# A helical minibinder against a winged helix-turn-helix regulator

The target is a winged helix-turn-helix transcriptional regulator from *Rhizobium rosettiformans*, or possibly one domain of it. Its site is a largely helical surface formed by stretches near both ends of the chain. All structures and binding outcomes described here come from computer prediction, not from measurement.

Target sequence: MFVESVTEIELDCTDRVALRRASDLFTSLSNPIRLAIILRVMKREWSVNEMAFDIALSQSALSQHLGKLRAAGVVTTRRAGQTVYYRCESLTIARLLEQMNSFPYND

Starting binder, 63 residues: PEEEIVNALLKMIENTGNPEATEKGKEIVKTAESPREAFAKLMVEYEKNFEDDEEFKKLFGLQ

Structure prediction before any mutation:
Amino acid sequence: MFVESVTEIELDCTDRVALRRASDLFTSLSNPIRLAIILRVMKREWSVNEMAFDIALSQSALSQHLGKLRAAGVVTTRRAGQTVYYRCESLTIARLLEQMNSFPYND
Amino acid sequence: PEEEIVNALLKMIENTGNPEATEKGKEIVKTAESPREAFAKLMVEYEKNFEDDEEFKKLFGLQ
């Protein structure tokens, strides 16, 4: 970053924003807990209580991960009464996860 | 898993069947200084080339 900050003028403003979003996604995919969350919310929506039990995390720890995923645009929410459900509707992320599972070493 | 993530995205670009995007993706992986940099540049390239492919969505059951 220090080296690249000197050349910020040569980058497209749009490319810088997109590069930052992609870098945040990479961070989340590289995090084992957040990857486990993404794999679940790709298949169906989950409440925080349900997911915390399934992953064996406290609700507060899970909420911190979900907050980072939401800020990165990876997950969205839907309300049903007093319950908030999380899901990932990104086609790009779905394809990426499927590609990771299609090779013997990535299965 | 960092290299697996990068390789998966490069494969996705190759699967688009766009030879220009494939060549750019291979160059990005070859010249990037880190898996994070490679992934970020590949994702920007992927989004540019795949953003309006509505028929791809239909073919793969994306409803």
């Amino acid at each position: 970053m220090f080296v690249e900050s000197v050349t910020e003028i040569e980058l497209d403003c749009t490319d810088r924003v997109a590069l930052r979003r992609a870098s945040d996604l990479f961070t989340s995919l590289s995090n084992p807990i957040r990857l486990a969350i993404i794999l679940r919310v790709m298949k169906r929506e989950w409440s925080v209580n349900e997911m915390a039990f399934d992953i064996a995390l406290s609700q507060s720890a899970l909420s911190q991960h979900l907050g980072k995923l939401r800020a990165a645009g990876v997950v969205t929410t839907r309300r049903a009464g007093q319950t908030v459900y999380y899901r990932c509707e990104s086609l790009t992320i779905a394809r990426l996860l499927e590609q990771m599972n299609s090779f013997p070493y990535n299965d | 898993p960092e290299e697996e993530i990068v390789n998966a995205l490069l494969k996705m670009i190759e699967n688009t069947g766009n030879p220009e995007a494939t060549e750019k993706g291979k160059e990005i992986v070859k010249t990037a200084e880190s898996p994070r940099e490679a992934f970020a540049k590949l994702m920007v390239e992927y989004e540019k080339n795949f953003e309006d492919d509505e028929e791809f969505k239909k073919l793969f059951g994306l409803q």

At the outset, binder helices 1 and 3 lie against a hydrophobic patch that includes target Leu25, Phe26, Leu29, Leu96 and Met100. Each round makes substitutions in the parent, the best binder so far, and is compared with it.

## Helices 1 and 3 and the hydrophobic patch

Round 1 is Glu4Arg + Phe39Trp + Tyr46Phe. Glu4 grazes target Met100, Phe39 sits among target Ala22, Leu25, Phe26 and Leu96, and Tyr46 rests on target Thr92. The variant is predicted to bind far worse, with no reliable placement on the target. The larger indole may crowd the space around position 39, though the other substitutions could contribute.

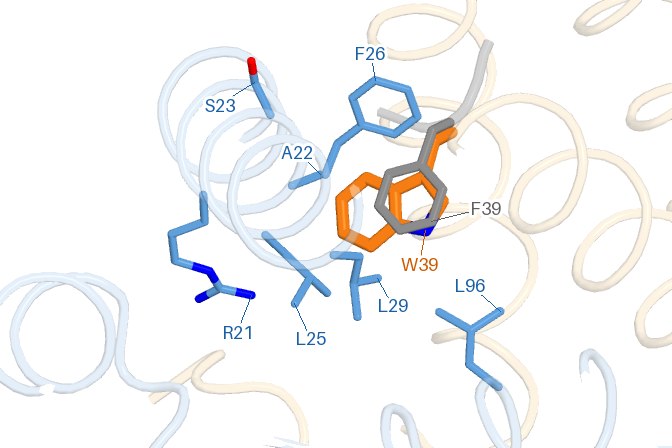
Phe39Trp laid onto the parent's pose near target Leu25, Phe26 and Leu96, with the old side chain gray, the new one orange and target residues blue. Dashes in these pictures mark polar contacts in a single prediction; the description keeps to bonds found in a majority of the models.

In round 2, Ile5Trp + Tyr46Trp + Lys57Trp, Ile5 starts against target Phe26, Leu29 and Met100, Tyr46 against target Thr92, and Lys57 without a lasting partner. The set is predicted to be neutral. Trp5 leaves Phe26 but reaches target Leu35, Leu96 and Leu97, Trp46 adds target Arg95, and Trp57 finds target Leu91. Wider contact brings no evident gain, and the parent stays.

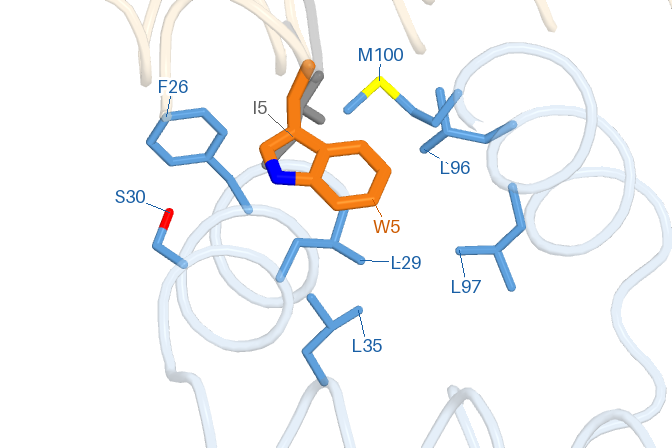
Ile5Trp with target Phe26, Leu29, Leu35, Leu96, Leu97 and Met100.

Round 3, Phe50Leu, changes a helix 3 residue that has no steady hold on the target. Predicted binding is essentially unchanged, so the parent is kept. Leu50 only brushes target Arg95, consistent with a peripheral position.

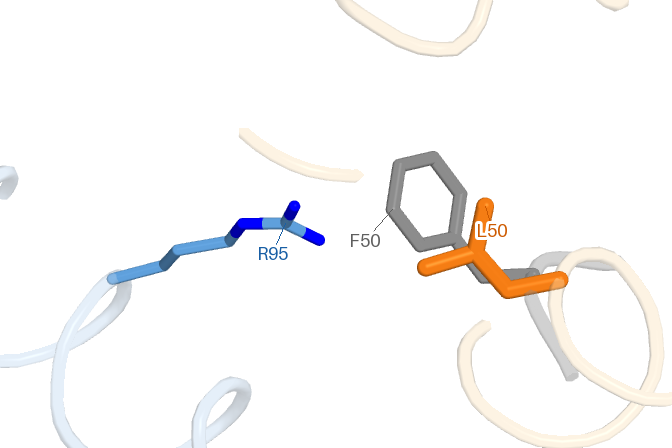
Phe50Leu beside target Arg95.

Round 4 combines Leu9Glu + Glu37Asp + Phe50Ser. Of the old residues only Leu9 meets the target, faintly, at Leu96. The combination is predicted to be strongly deleterious, and no dependable complex emerges. Replacing two hydrophobic side chains with polar ones may undermine the binder's own core.

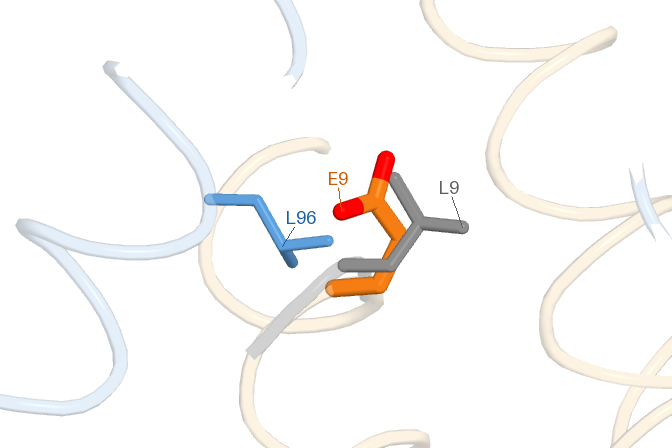
Leu9Glu laid onto the parent's pose near target Leu96.

Glu2Arg + Glu37Leu + Tyr46His make up round 5. Glu2 leans on target Phe26 and Tyr46 on target Thr92, while Glu37 has no regular partner. Binding is predicted to be much worse, and the binder's position becomes uncertain. The charge reversal or the smaller, more polar ring could be responsible, but the contacts do not settle it.

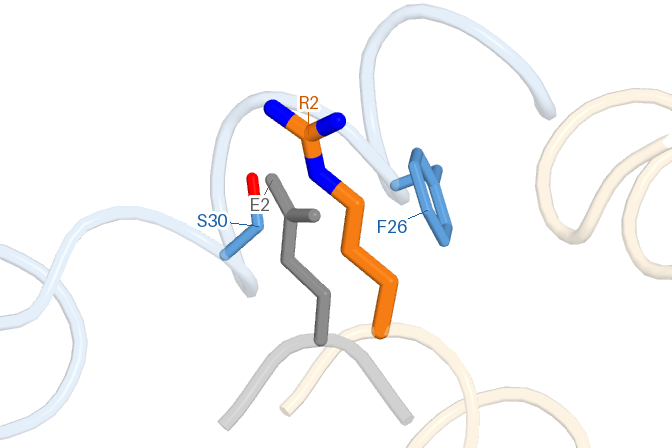
Glu2Arg near target Phe26 and Ser30.

## The target's N-terminal segment and the binder's loop

Round 6 is Glu45Leu alone, at a helix 3 position with no consistent target contact. It is predicted to be beneficial and enters the parent. Leu45 packs against target Leu11 and Cys13, while binder Lys24, Val44 and Lys48 pick up target Leu11, Cys13 and Glu10, respectively. Exchanging a carboxylate for an aliphatic group probably gives this segment a nonpolar surface to settle on.

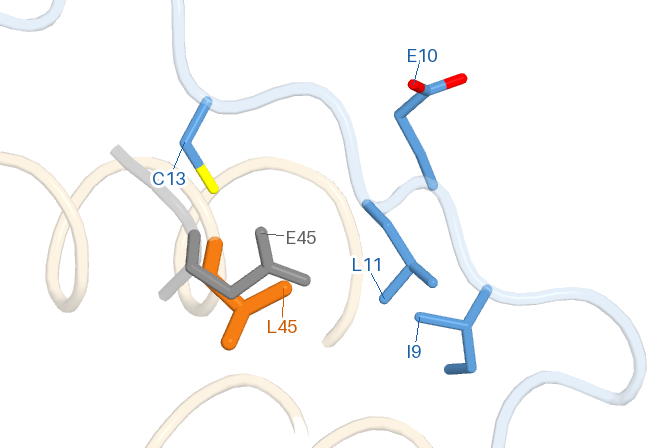
Glu45Leu with target Ile9, Glu10, Leu11 and Cys13, the old binder laid onto the new pose.

Round 7 introduces Arg36Tyr + Glu51Asp + Asp53His. Arg36 hydrogen-bonds to target Ser23 and Thr27 and lies against target Phe26. In the loop after helix 3, Glu51 bonds to target Thr92, and Asp53 to target Ser90 and the backbone of Leu91 and Thr92. The variant is predicted to bind far worse. Tyr36 keeps only Phe26, and both loop residues let go. Histidine is plausibly a poor stand-in for a small carboxylate that can accept hydrogen bonds from backbone amides.

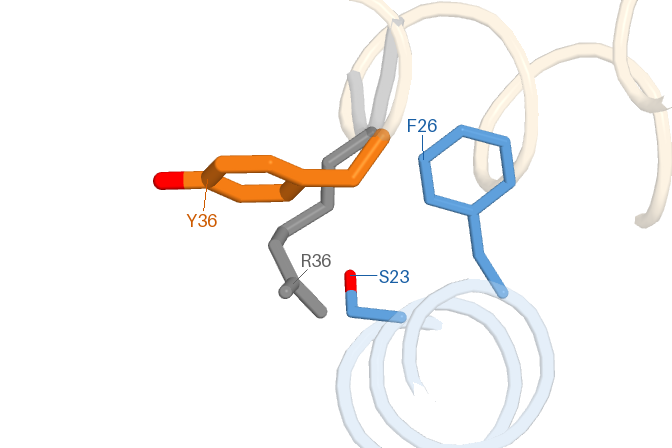
Arg36Tyr with target Ser23 and Phe26, the old binder laid onto the new pose.

Round 8 is Arg36Glu + Lys48Tyr + Phe56Trp. Arg36 has the partners just described, Lys48 touches target Glu10 and bonds to the backbone of target Asp12, and Phe56, in helix 4, nestles among target Leu25, Thr92 and Ile93. The substitutions are predicted to be strongly deleterious. The binder shifts, with Glu36 still on Ser23 and Phe26, Tyr48 moving to target Val3 and Ile9, and Trp56 out of steady contact. Tryptophan may be too large for the recess that phenylalanine fills.

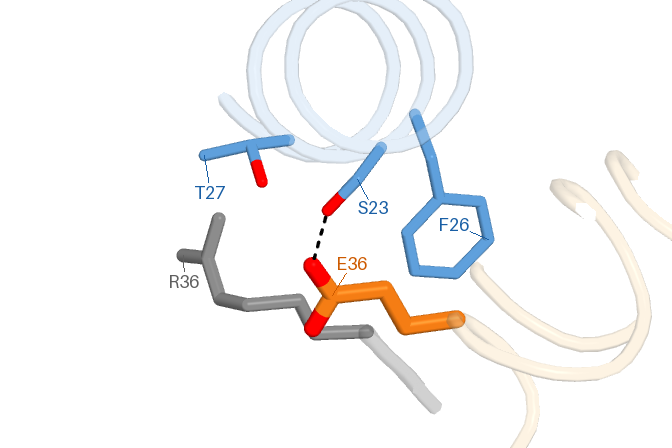
Arg36Glu with target Ser23, Phe26 and Thr27.

In round 9, Ile5Val + Ala8Arg + Asn49Glu, the parent has Ile5 on target Leu29, Ser30 and Met100, and Ala8 on target Gln99 and Met100. Asn49 lies by target Ile9 and bonds to the backbone of target Glu10. Much worse binding is predicted, without a trustworthy pose. Valine may underfill its site, arginine may not fit where a methyl group did, and glutamate may repel Glu10; these effects cannot be separated.

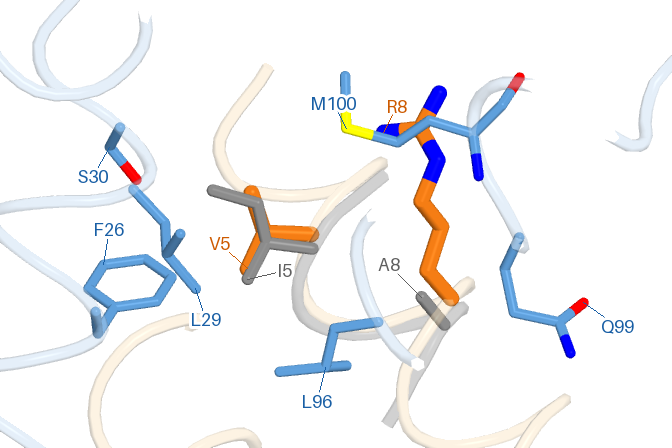
Ile5Val and Ala8Arg near target Leu29, Ser30, Gln99 and Met100.

Round 10 tries Pro35Ala + Lys48Phe + Asp53Glu. Pro35 touches target Phe26, Lys48 engages target Glu10 and Asp12, and Asp53 holds target Ser90 through Thr92. This set is predicted to be deleterious. Ala35 retains Phe26 and Phe48 meets target Asp15, but Glu53 loses its partners. Since its charge is unchanged, the extra methylene probably puts the carboxylate out of register.

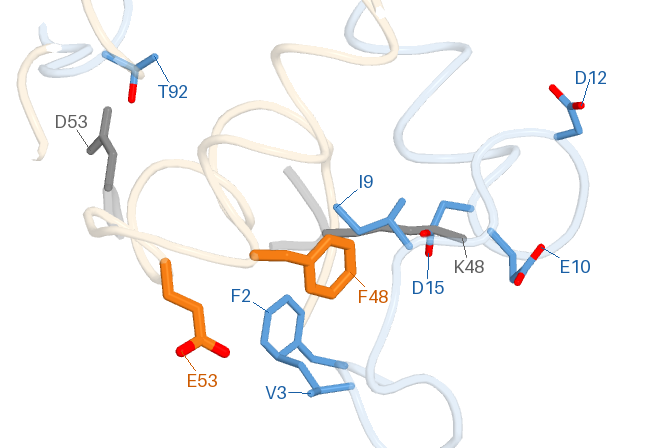
Lys48Phe and Asp53Glu with target Glu10, Asp12, Asp15 and Thr92.

Round 11 makes the single substitution Asn49Tyr, replacing the residue that adjoins target Ile9 and bonds to the Glu10 backbone. The variant is predicted to bind worse. Tyr49 finds no stable partner, and the contacts that binder Lys24, Val44 and Lys48 gained in round 6 disappear. In this parent, the asparagine seems to help hold the target's N-terminal segment.

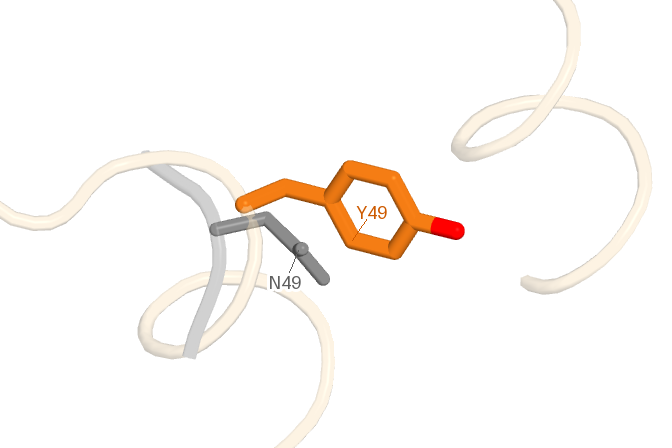
Asn49Tyr, the old binder laid onto the new pose, with no target residue near enough to draw.

## Helix 4 and the ends of helix 3

Round 12 is Lys48Gln + Asp52Phe + Phe60Met. Lys48 contacts target Glu10 and Asp12, Asp52 forms a salt bridge with target Arg95, and Phe60 covers target Arg21, Ala22 and Leu25. Together they are predicted to be deleterious. Gln48 disengages, Phe52 rests on target Thr92, and Met60 keeps only Arg21. Lost charge pairing and thinner packing may both matter.

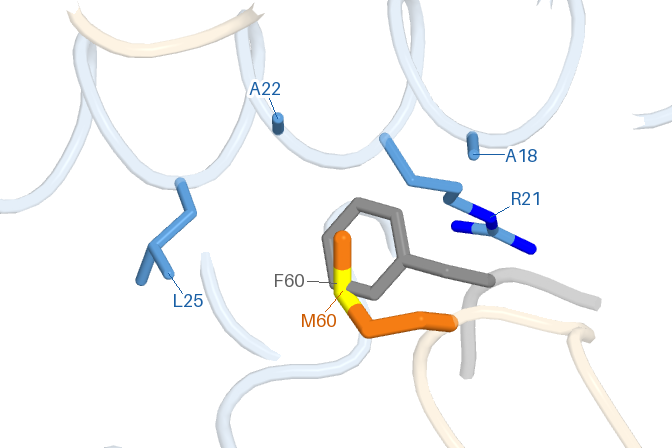
Phe60Met with target Ala18, Arg21, Ala22 and Leu25.

Round 13 brings Gly25Ala + Pro35Asp + Glu51Ser. Gly25, in helix 2, has no steady target contact, Pro35 touches target Phe26, and Glu51 bonds to target Thr92. The variant is predicted to bind better and becomes the parent. Ala25 remains off the interface, Asp35 keeps Phe26, and Ser51 skims Thr92, which now packs against binder Met43 and Tyr46 and hydrogen-bonds to binder Glu47. Alanine may steady helix 2 and aspartate may suit the start of helix 3, but no substitution can be credited alone.

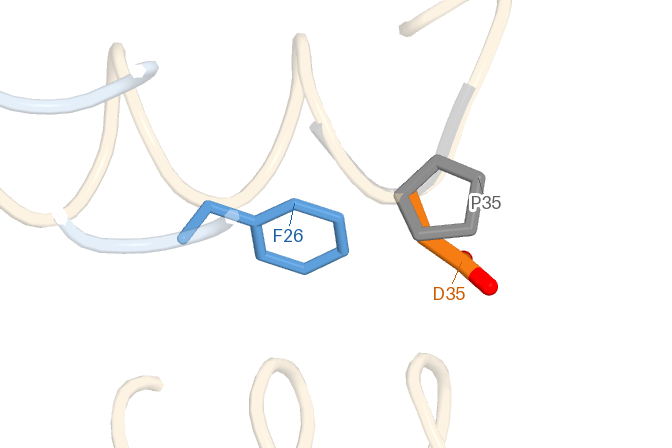
Pro35Asp beside target Phe26.

In round 14, Leu9Ala + Asn49Tyr + Phe60Leu, Leu9 grazes target Leu96, Asn49 holds target Ile9 and Glu10, and Phe60 lies on target Ala18, Arg21 and Ala22. The combination is predicted to be beneficial, and all three are carried forward. Ala9 and Leu60 keep the same partners, while Tyr49 just reaches target Val6. Some N-terminal contacts fade, but binder Met43 gains target Leu96 and binder Lys48 forms a salt bridge with target Asp15. Smaller side chains at 9 and 60 may let the helices seat better. Asn49Tyr was unfavorable alone, so it is either offset here or depends on its background.

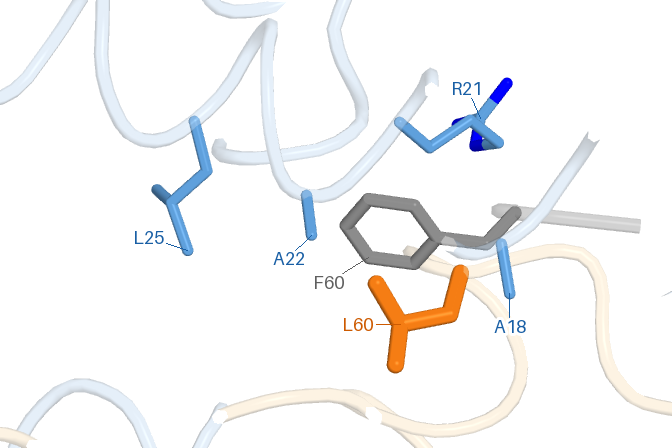
Phe60Leu with target Ala18, Arg21, Ala22 and Leu25.

## The rim of the patch and the loop beside helix 4

Round 15 isolates Arg36Glu, removing the arginine that bonds to target Ser23 and Thr27 and touches target Phe26. The charge reversal is predicted to be neutral, and the parent stands. Glu36 packs on Ser23 and Phe26 without the hydrogen bonds. These apparently add little, which suggests that the loss in round 8 came from positions 48 or 56.

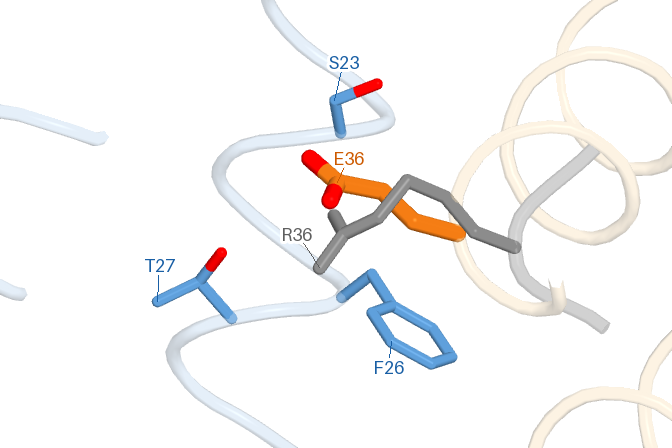
Arg36Glu beside target Ser23, Phe26 and Thr27.

Round 16 is Glu4Asp + Lys11Met + Arg36Gly. Glu4 brushes target Met100, Lys11 rests on target Gln99, and Arg36 spans target Ser23, Phe26 and Thr27. The variant is predicted to bind about as well as the parent and is not adopted. Asp4 and Met11 reach target Phe103, while Gly36 scarcely meets Phe26. Gains and losses may cancel, or these edge positions may simply matter little.

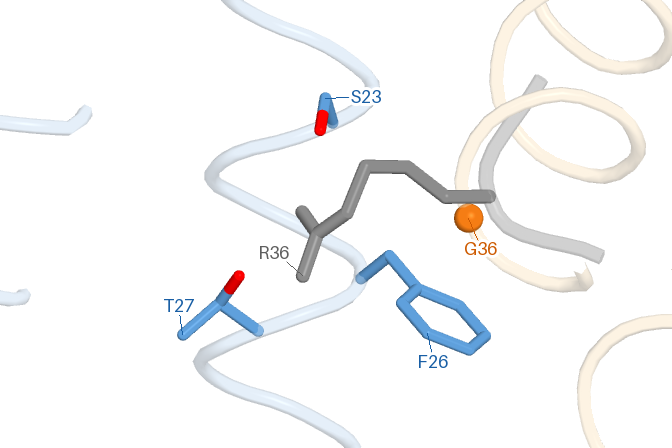
Arg36Gly with target Ser23, Phe26 and Thr27.

Met12Leu + Asp35Tyr + Glu55Asn form round 17. Met12 lies on target Arg95 and Leu96, Asp35 on target Phe26, and Glu55 by target Ser90 and the like-charged Glu89. The set is predicted to be strongly deleterious, leaving no credible pose. Branched leucine may not fit where flexible methionine does, or tyrosine may crowd Phe26, outweighing any relief of repulsion.

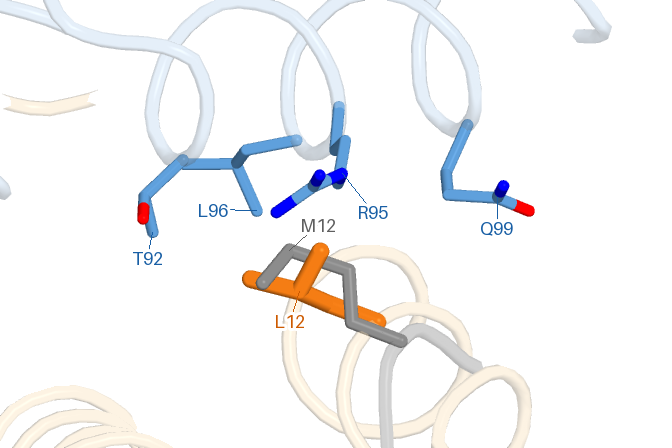
Met12Leu laid onto the parent's pose near target Thr92, Arg95, Leu96 and Gln99.

Round 18 applies Ala32Ser + Ser51Gly + Leu60Phe. Ala32 has no regular target partner, Ser51 skims target Thr92, and Leu60 covers target Ala18, Arg21 and Ala22. Worse binding is predicted. Ser32 and Gly51 make no lasting contact and Phe60 adds target Leu25, but binder Asp53 loses its hydrogen bonds to target Ser90 through Thr92. Glycine may loosen the loop, or the larger ring may displace it.

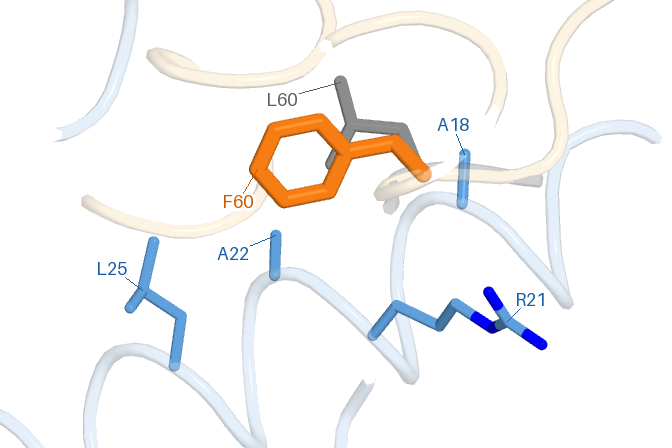
Leu60Phe with target Ala18, Arg21, Ala22 and Leu25.

Round 19 is Ile5Trp + Arg36Met + Leu60Asp. Ile5 touches target Phe26, Leu29, Ser30 and Met100, Arg36 bonds to target Ser23 and Thr27, and Leu60 lies on target Ala18, Arg21 and Ala22. The combination is predicted to be deleterious. Trp5 extends to target Leu35, Leu96 and Leu97 and Met36 packs on Ser23 and Phe26, but Asp60 detaches, the binder shifts, and its Asp53 loses bonds to target Ser90 and Leu91. Since changes at 5 and 36 were tolerated earlier, a charge at the nonpolar position 60 is the likeliest cause.

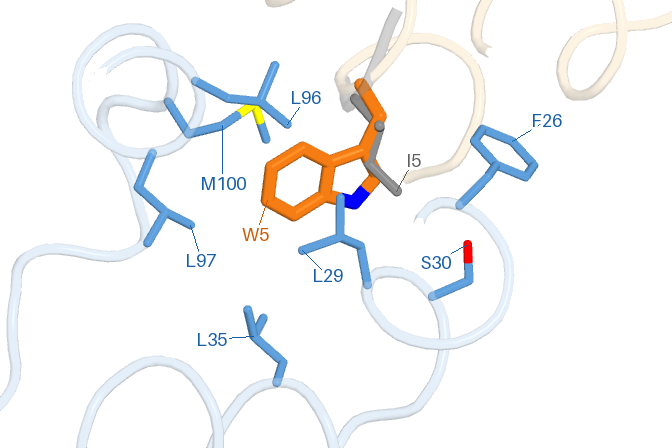
Ile5Trp with target Phe26, Leu29, Leu35, Leu96, Leu97 and Met100.

## The interface as a whole

The best design is that of round 14, carrying Leu9Ala + Gly25Ala + Pro35Asp + Glu45Leu + Asn49Tyr + Glu51Ser + Phe60Leu. It is predicted to bind far better than the starting binder, with a confidently modelled interface.

Its sequence: PEEEIVNAALKMIENTGNPEATEKAKEIVKTAESDREAFAKLMVLYEKYFSDDEEFKKLLGLQ

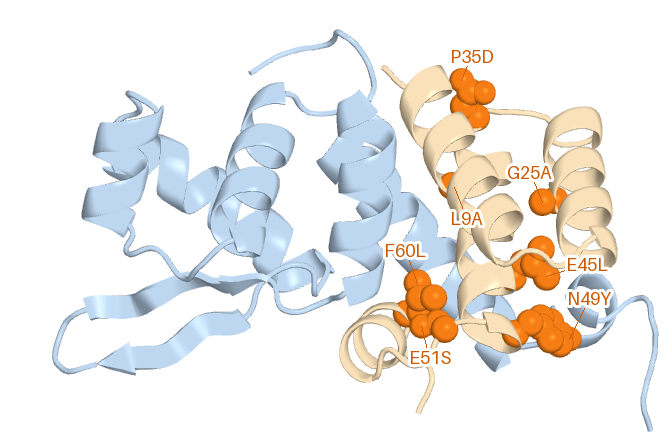
The final complex, with the target pale blue, the binder pale orange and the side chains that differ from the start as orange spheres.

The predictions favor closely fitted nonpolar side chains along the helices. Binder Ile5, Ala8, Met12, Phe39 and Met43 cover the patch around target Phe26, Leu29, Leu96 and Met100. Binder Phe56 fits among target Leu25, Thr92 and Ile93, and binder Ala40, Val44 and Leu60 line the target helix from Ala18 to Ala22. Leucine is preferred over glutamate at binder position 45, the only gain traced to a single substitution, although its contacts do not persist in the final interface.

Among polar residues, the predictions favor the short carboxylate of binder Asp53 against target Ser90 through Thr92, and Lys48 near target Asp15. Binder position 36 is permissive despite its hydrogen bonds. They argue against tryptophan at binder positions 39 and 56, large residues at 8 and 35, charges at 9 and 60, and anything that dislodges Asp53, though these cautions all rest on combined substitutions.